# Modelling antibody changes against a bacterial coiled coil protein

Target, a coiled coil domain-containing protein from Gammaproteobacteria: MSHEPFIEKLRAQLEEWDYQLDRFEHRVKDMSHDLQQKAGSKVDEFRSKRHELEHKIGELEKASERALDDLRDGVELAWNGLKTGFYAARSEFEKDEEDDKK

Starting antibody Fv: VH: EVQLLESGGGLVQPGGSLRLSCAASGFTFSYFGMSWVRQAPGKGLEWVSAIRHNDDDTYYADSVKGRFTISRDNSKNTLYLQMNSLRAEDTAVYYCAKGLYYSGYWGQGTLVTVSS VL: DIQMTQSPSSLSASVGDRVTITCRASQSIGSRLNWYQQKPGKAPKLLIYAASSLQSGVPSRFSGSGSGTDFTLTISSLQPEDFATYYCQQGDELSGFTFGQGTKVEIK

In silico complex, binder last:
């Protein structure tokens, strides 16, 4: 079982994550001042977690073959959890944005 | 190993057009965004354009908007930069780079000279 | 577009010195900052992405820090092969992926 295609897919997903975070941060510029502060803190938190995940991917690249499946599963689970949390938070802020415009 | 090979540079008159190509290998091209970065002789780096893994998400520096068009053919593993209405200030080495938000792999560049 | 200002424009240092290069963004960019090294006649090489993440194959004497508007590249013990020009770049697609003007490091 080769882990190189798996690592490549993870790095592609990280690029998609960077795109979604960037889009979210730019939408934040149109929010009220209070929401901008809250959203900015959330973006910084998610980018910090993205850094931690990148580090784990680097560890996966260096891991022995016998440890790969457990590391791979852990990284994928953490990635999916962060992604799901981000989209849920973004959806909540977008609803708050609409309410602010009323 | 990642390889990026630029081509299509040369001498062109102001107002002319030129098309740059970048042949990519050693990675799944359709997974990643790509960038063009240029460097005028003796000057610093200037970002020119970027494209996500699909053709619809393109981005341009203000200095080239409306004149340059980035595109890609994922079936040929090739990135393109169509340059129209060229000006003397477009004279530079043009680099192809892998990545959108940071560029981990670069070609060796192709020189474009815009001169009368 | 966000403007990126590097300091100093150039410096001279001896092998073994600690070298610090700074980069300032005209507005907050979070941690979206990359550092590149370029030697004469060569393509740039990525050193640091996302402010502090070391690119694979880059020596550990290179490190990055900072967030918001102020960022630092540090070379803990300068080596002869570190003679180069260093560029910062902000990583925001909607603000133009702007590079700083560069810092030339010369070895005494």
């Amino acid at each position: 079982m080769s882990h190189e295609p798996f690592i490549e897919k993870l790095r592609a997903q990280l690029e998609e994550w960077d795109y979604q975070l960037d889009r979210f941060e730019h939408r934040v510029k149109d929010m009220s001042h209070d929401l901008q502060q809250k959203a900015g803190s959330k973006v910084d938190e998610f980018r910090s977690k993205r850094h931690e995940l990148e580090h784990k991917i680097g560890e996966l690249e260096k891991a022995s073959e016998r440890a790969l499946d457990d590391l791979r599963d852990g990284v994928e689970l953490a990635w999916n959890g962060l992604k799901t949390g981000f989209y849920a938070a973004r959806s909540e802020f977008e609803k708050d944005e609409e309410d602010d415009k009323k | 190993e990642v390889q990026l090979l630029e081509s299509g540079g040369g001498l062109v008159q102001p107002g002319g057009s030129l098309r740059l190509s970048c042949a990519a290998s050693g990675f799944t091209f359709s997974y990643f965004g790509m960038s063009w970065v240029r460097q005028a002789p003796g000057k610093g780096l200037e970002w020119v354009s970027a494209i996500r893994h699909n053709d619809d998400d393109t981005y341009y520096a203000d200095s080239v908007k409306g004149r340059f068009t980035i595109s890609r053919d994922n079936s040929k593993n090739t990135l393109y930069l169509q340059m129209n209405s060229l000006r003397a200030e477009d004279t530079a080495v043009y680099y192809c780079a892998k990545g959108l938000y940071y560029s981990g792999y670069w070609g060796q560049g192709t020189l474009v000279t815009v001169s009368s | 577009d966000i403007q990126m200002t590097q300091s100093p424009s150039s410096l001279s240092a001896s092998v073994g010195d600690r070298v610090t290069i700074t980069c300032r963004a005209s507005q907050s960019i979070g941690s979206r900052l990359n550092w590149y090294q370029q030697k004469p006649g060569k393509a740039p090489k990525l050193l640091i992405y996302a402010a502090s993440s070391l690119q694979s194959g880059v020596p550990s004497r290179f490190s990055g820090s900072g967030s918001g508007t102020d960022f630092t590249l540090t070379i803990s013990s300068l080596q002869p092969e570190d003679f180069a020009t260093y560029y910062c770049q902000q990583g925001d697609e909607l603000s133009g992926f702007t590079f700083g003007q560069g810092t030339k490091v010369e070895i005494k």

The site was helical and rich in charged residues. The heavy chain met target E8 through R23, while the light chain reached D22 through H26 and R47 through E54. Numbering runs sequentially along each chain, and residues marked heavy or light belong to the antibody. All structures and effects on binding were computed, not measured.

## 1. Heavy R52V + light R32E + light A50H

Predicted binding was greatly reduced. Heavy R52 had formed a salt bridge with target E16, light R32 had bridged target D22 and E25, and light A50 had grazed target H51. The variant could not be placed reliably. Removing both arginines and putting an acid beside acids were plausible causes, though neither was isolated.

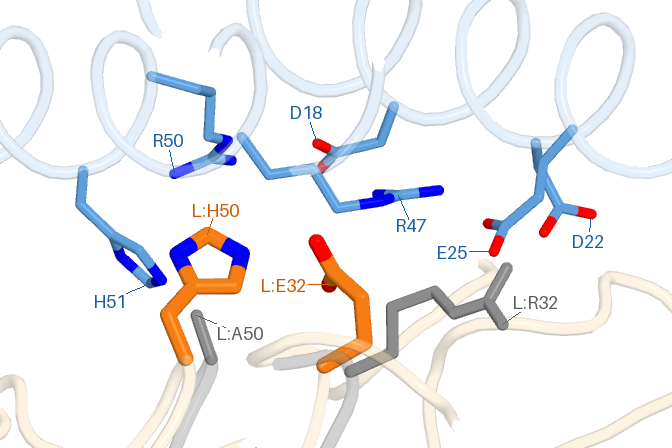
Light R32E + A50H overlaid on the earlier pose near target D22, E25, R47 and H51, with old side chains gray, new ones orange and target residues blue. In every panel, a dashed line is a polar contact in that particular model; a bond that most other predictions lack is treated as absent in the text.

## 2. Heavy G33K

This variant was a poorer predicted binder than the current lead, still the starting design. The lysine kept the glycine's backbone hydrogen bond to target E15 and lay against that residue without forming a salt bridge. Heavy L100 lost its own bond to E15, suggesting that the added side chain disturbed its neighbours.

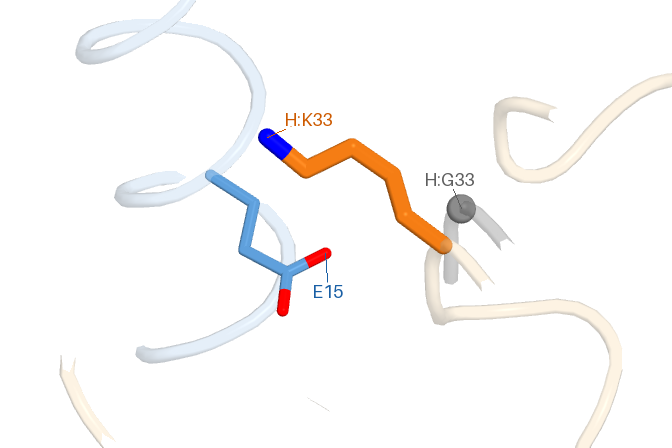
Heavy G33K beside target E15.

## 3. Light G30Y + light S53I + light E93F

Together these changes were predicted to improve binding, and the variant became the current lead. Light Y30 reached target E25 and R47, hydrogen bonding to E25, where glycine had made no lasting contact. Light I53 traded a hydrogen bond to target H51 for packing against H51 and E54. Light F93 gave up a salt bridge with target R23, but removed an acid near D22 and rested against Y19. More buried surface and less repulsion may both have helped.

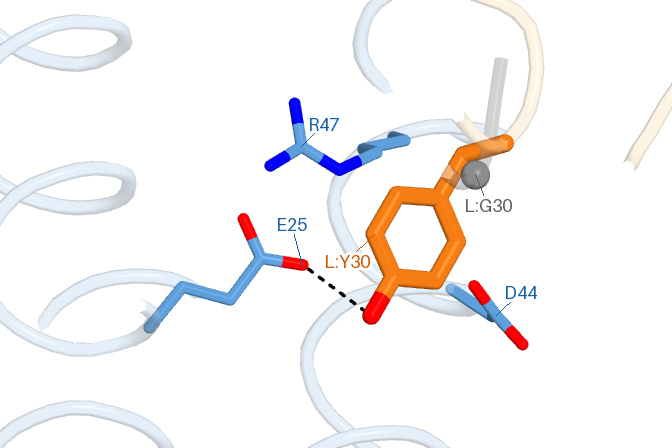
Light G30Y with target E25, D44 and R47.

## 4. Heavy Y31R

The arginine variant was expected to be a stronger binder and was carried forward. In CDR-H1, the tyrosine had lain against target E8, K9 and A12. Arginine still touched K9 and A12 and added a salt bridge with E8, which apparently outweighed the like charge of K9.

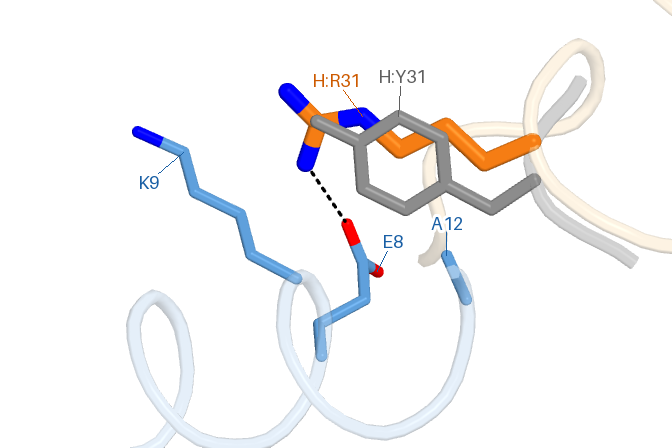
Heavy Y31R with target E8, K9 and A12.

## 5. Heavy F32I

Predicted binding was sharply reduced. The phenylalanine had covered target E8, R11 and A12, whereas isoleucine touched only E15. A shorter, branched side chain probably could not replace a flat ring across this stretch of helix.

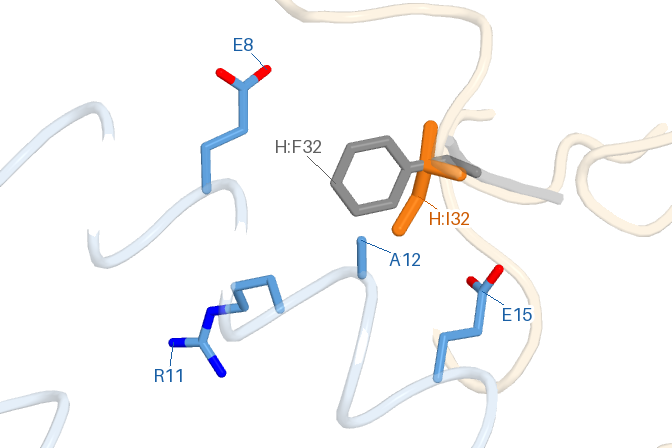
Heavy F32I with target E8, R11, A12 and E15.

## 6. Heavy F27Y + heavy R31N + heavy R52W

This combination was a much poorer predicted binder. Heavy position 27 only brushed target E8 with either ring. Heavy N31 lost the salt bridge to target E8, and heavy W52 replaced the one to E16 with packing on E15, E16 and Y19. Extra aromatic contact seemed a poor exchange for the charge pairs.

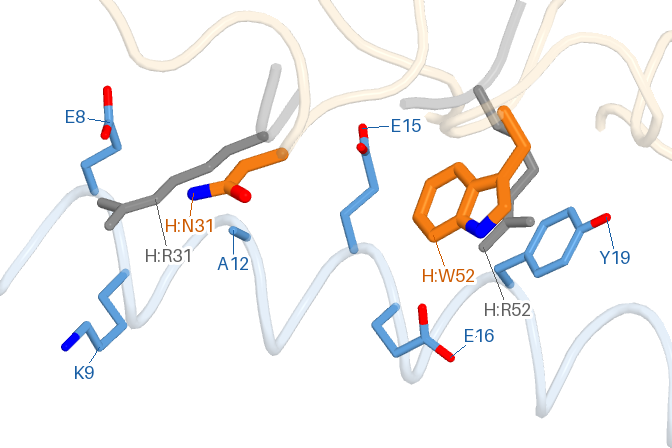
Heavy R52W + R31N near target E8, A12, E15, E16 and Y19.

## 7. Light S52D

Predicted binding was improved, making this the current lead. The CDR-L2 serine had hydrogen bonded to target H51 alone, while aspartate bonded to both H51 and H55. A carboxylate can accept hydrogen bonds through either oxygen, which likely suited the neighbouring histidines.

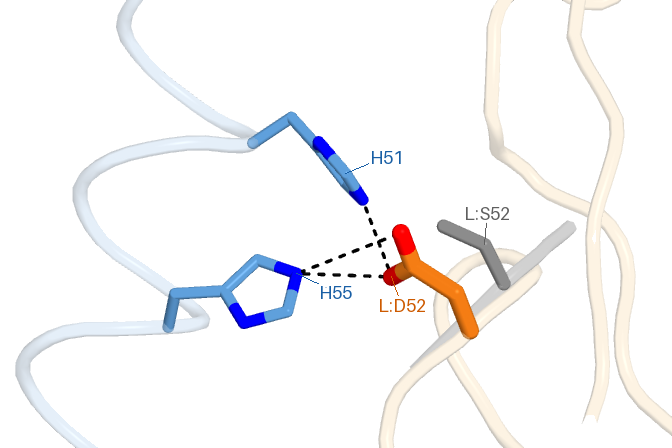
Light S52D with target H51 and H55.

## 8. Heavy Y59F

Predicted binding was essentially unchanged, and the tyrosine was kept. Removing its hydroxyl replaced a hydrogen bond to target Y19 with ring packing, so that bond appeared dispensable.

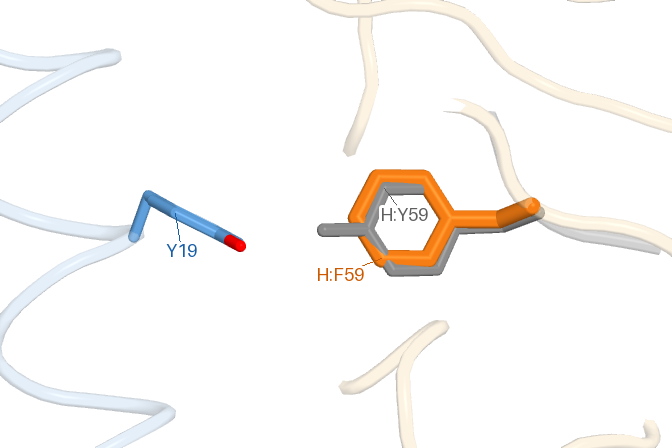
Heavy Y59F beside target Y19.

## 9. Light L54W

The tryptophan left predicted binding about the same and was not adopted. Neither side chain made steady contact with the target from this CDR-L2 position, which probably explained the indifference.

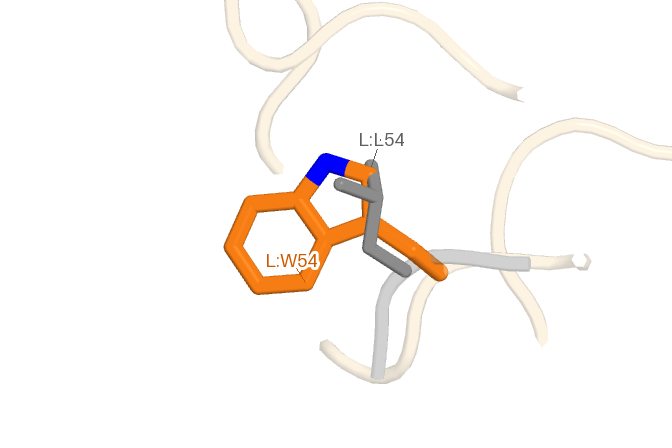
Light L54W, with no target residue near enough to draw.

## 10. Heavy G33D

This change was predicted to impair binding severely. The backbone bond to target E15 survived, but the aspartate pressed a negative charge against that glutamate, and heavy L100 stopped packing there. Since lysine had also been unfavorable, the position seemed to have little room for a side chain, with repulsion likely adding to the cost.

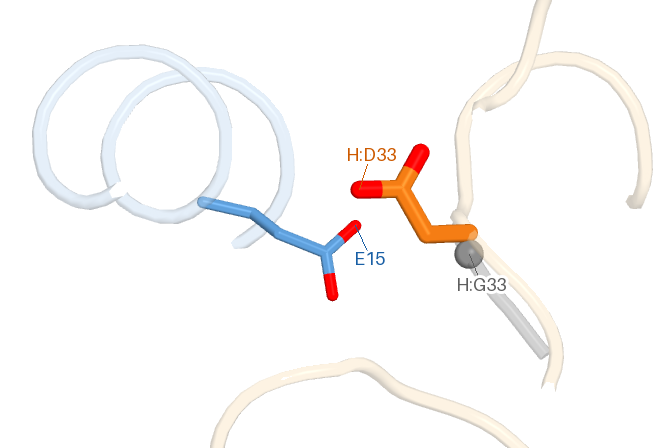
Heavy G33D beside target E15.

## 11. Heavy Y59S

Serine made no appreciable difference to predicted binding, so the current lead stood. The hydrogen bond to target Y19 disappeared, and serine made no stable contact. As with phenylalanine, light S95 gained a bond to target H26, which may have compensated.

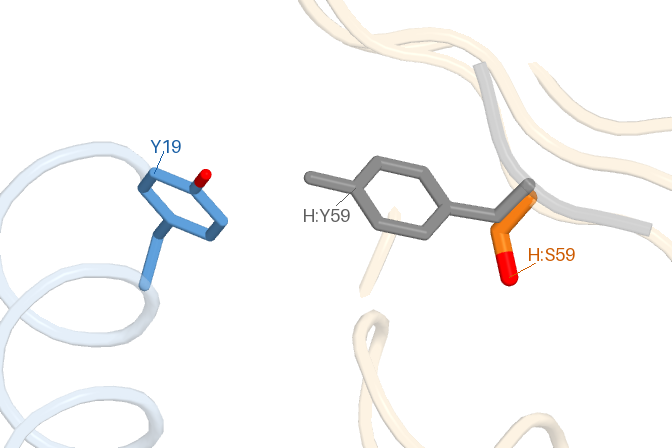
Heavy Y59S near target Y19.

## 12. Light R32V

The valine variant was expected to be a far weaker binder. The CDR-L1 arginine had bridged target D22 and E25 while lying against R47, and without it the model found no dependable pose. This single change echoed trial 1 and suggested that the long, positive side chain anchored the complex despite the nearby R47.

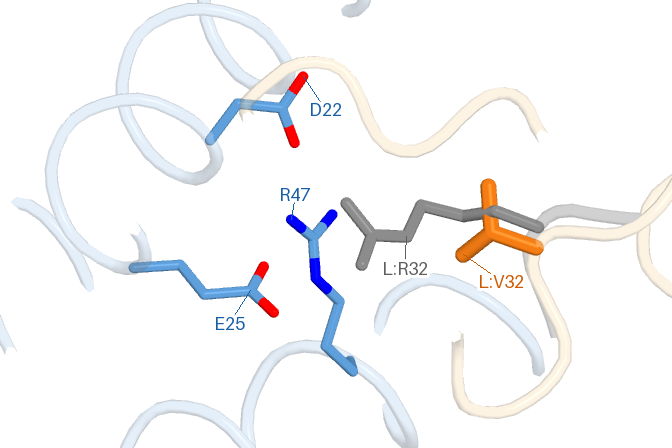
Light R32V overlaid on the earlier pose, with target D22, E25 and R47.

## 13. Heavy G99R + heavy Y102M + light S31R

Predicted binding was reduced. In CDR-H3, heavy G99 had grazed target E15, but arginine lay against the like-charged R11. Heavy M102 only brushed target R11, where tyrosine had also brushed E54. Light R31 touched target H51, as serine had. Repulsion from R11 was a possible cause, though no change was tried alone.

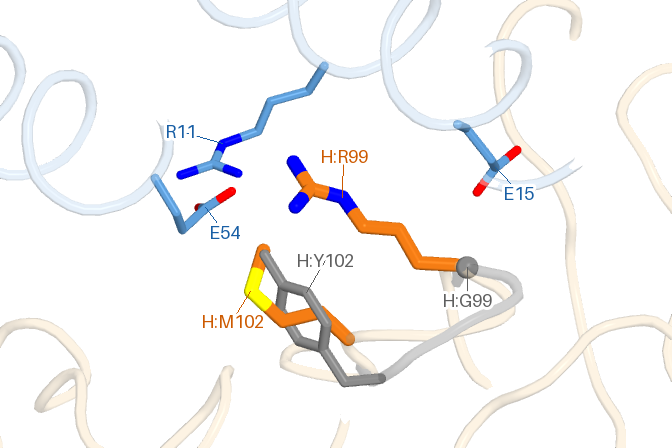
Heavy G99R + Y102M with target R11, E15 and E54.

## 14. Heavy D55G + light D52S + light I53S

The result was a much poorer predicted binder. Heavy position 55 stayed clear of the target either way. Light S52 lost the bond to target H55, and light S53 only skimmed E54 and H55, where isoleucine had packed. A looser hold by CDR-L2 probably contributed, although the glycine could also have altered CDR-H2.

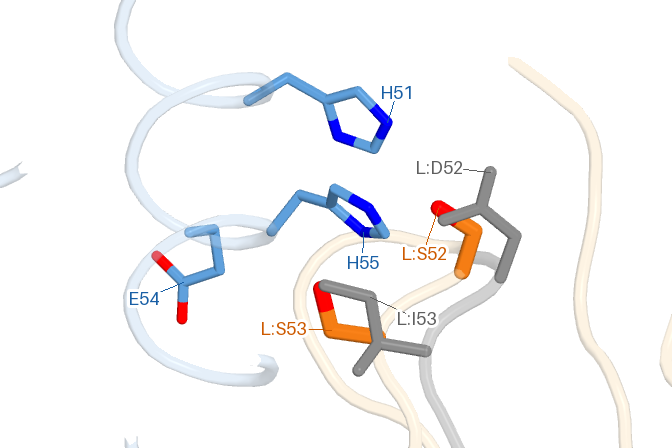
Light I53S + D52S with target H51, E54 and H55.

## 15. Heavy R31Y + heavy H53N + light D52S

These changes were predicted to impair binding. Heavy Y31 lost the salt bridge to target E8, heavy N53 lost a marginal contact with E16, and light S52 bonded to H51 but not H55. The outcome was consistent with undoing the gains of trials 4 and 7.

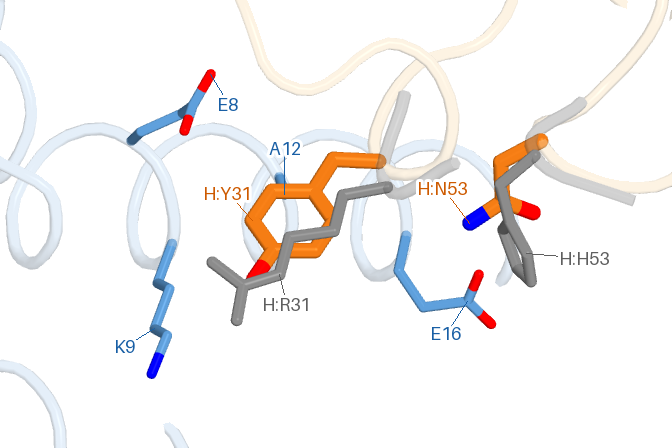
Heavy R31Y + H53N with target E8, K9, A12 and E16.

## The resulting design

The best design came from trial 7 and carried heavy Y31R + light G30Y + light S52D + light S53I + light E93F. It was a far better predicted binder than the start, with a confidently modelled interface.

Final sequence: VH: EVQLLESGGGLVQPGGSLRLSCAASGFTFSRFGMSWVRQAPGKGLEWVSAIRHNDDDTYYADSVKGRFTISRDNSKNTLYLQMNSLRAEDTAVYYCAKGLYYSGYWGQGTLVTVSS VL: DIQMTQSPSSLSASVGDRVTITCRASQSIYSRLNWYQQKPGKAPKLLIYAADILQSGVPSRFSGSGSGTDFTLTISSLQPEDFATYYCQQGDFLSGFTFGQGTKVEIK

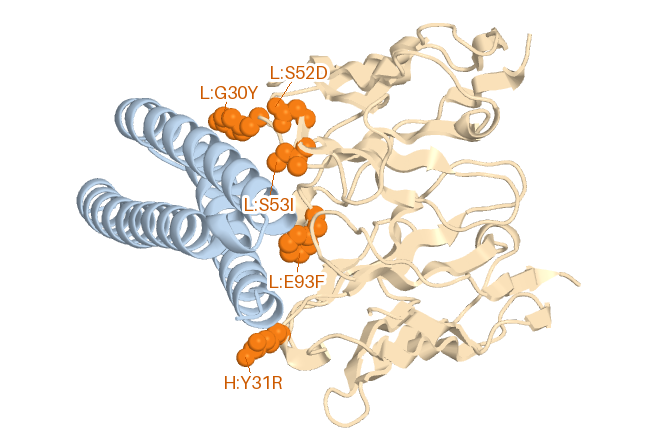
The final complex, with the target pale blue, the binder pale orange and the changed side chains as orange spheres.

## What the predictions favored

The predictions favored arginines facing the target's acids: light R32 at D22 and E25, heavy R31 at E8 and, less directly shown, heavy R52 at E16. They also favored an aromatic ring at heavy 32 over target E8, R11 and A12, glycine at heavy 33 beside E15, and aspartate at light 52 for H51 and H55.

Larger uncharged side chains were favored as a group: light Y30 near target V43, D44 and R47, light I53 on E54 and H55, and light F93 on Y19. Heavy 59 and light 54 tolerated the changes tried. The predictions argued against removing those arginines or the heavy 32 ring, placing either charge at heavy 33 and, more tentatively, setting an arginine against target R11.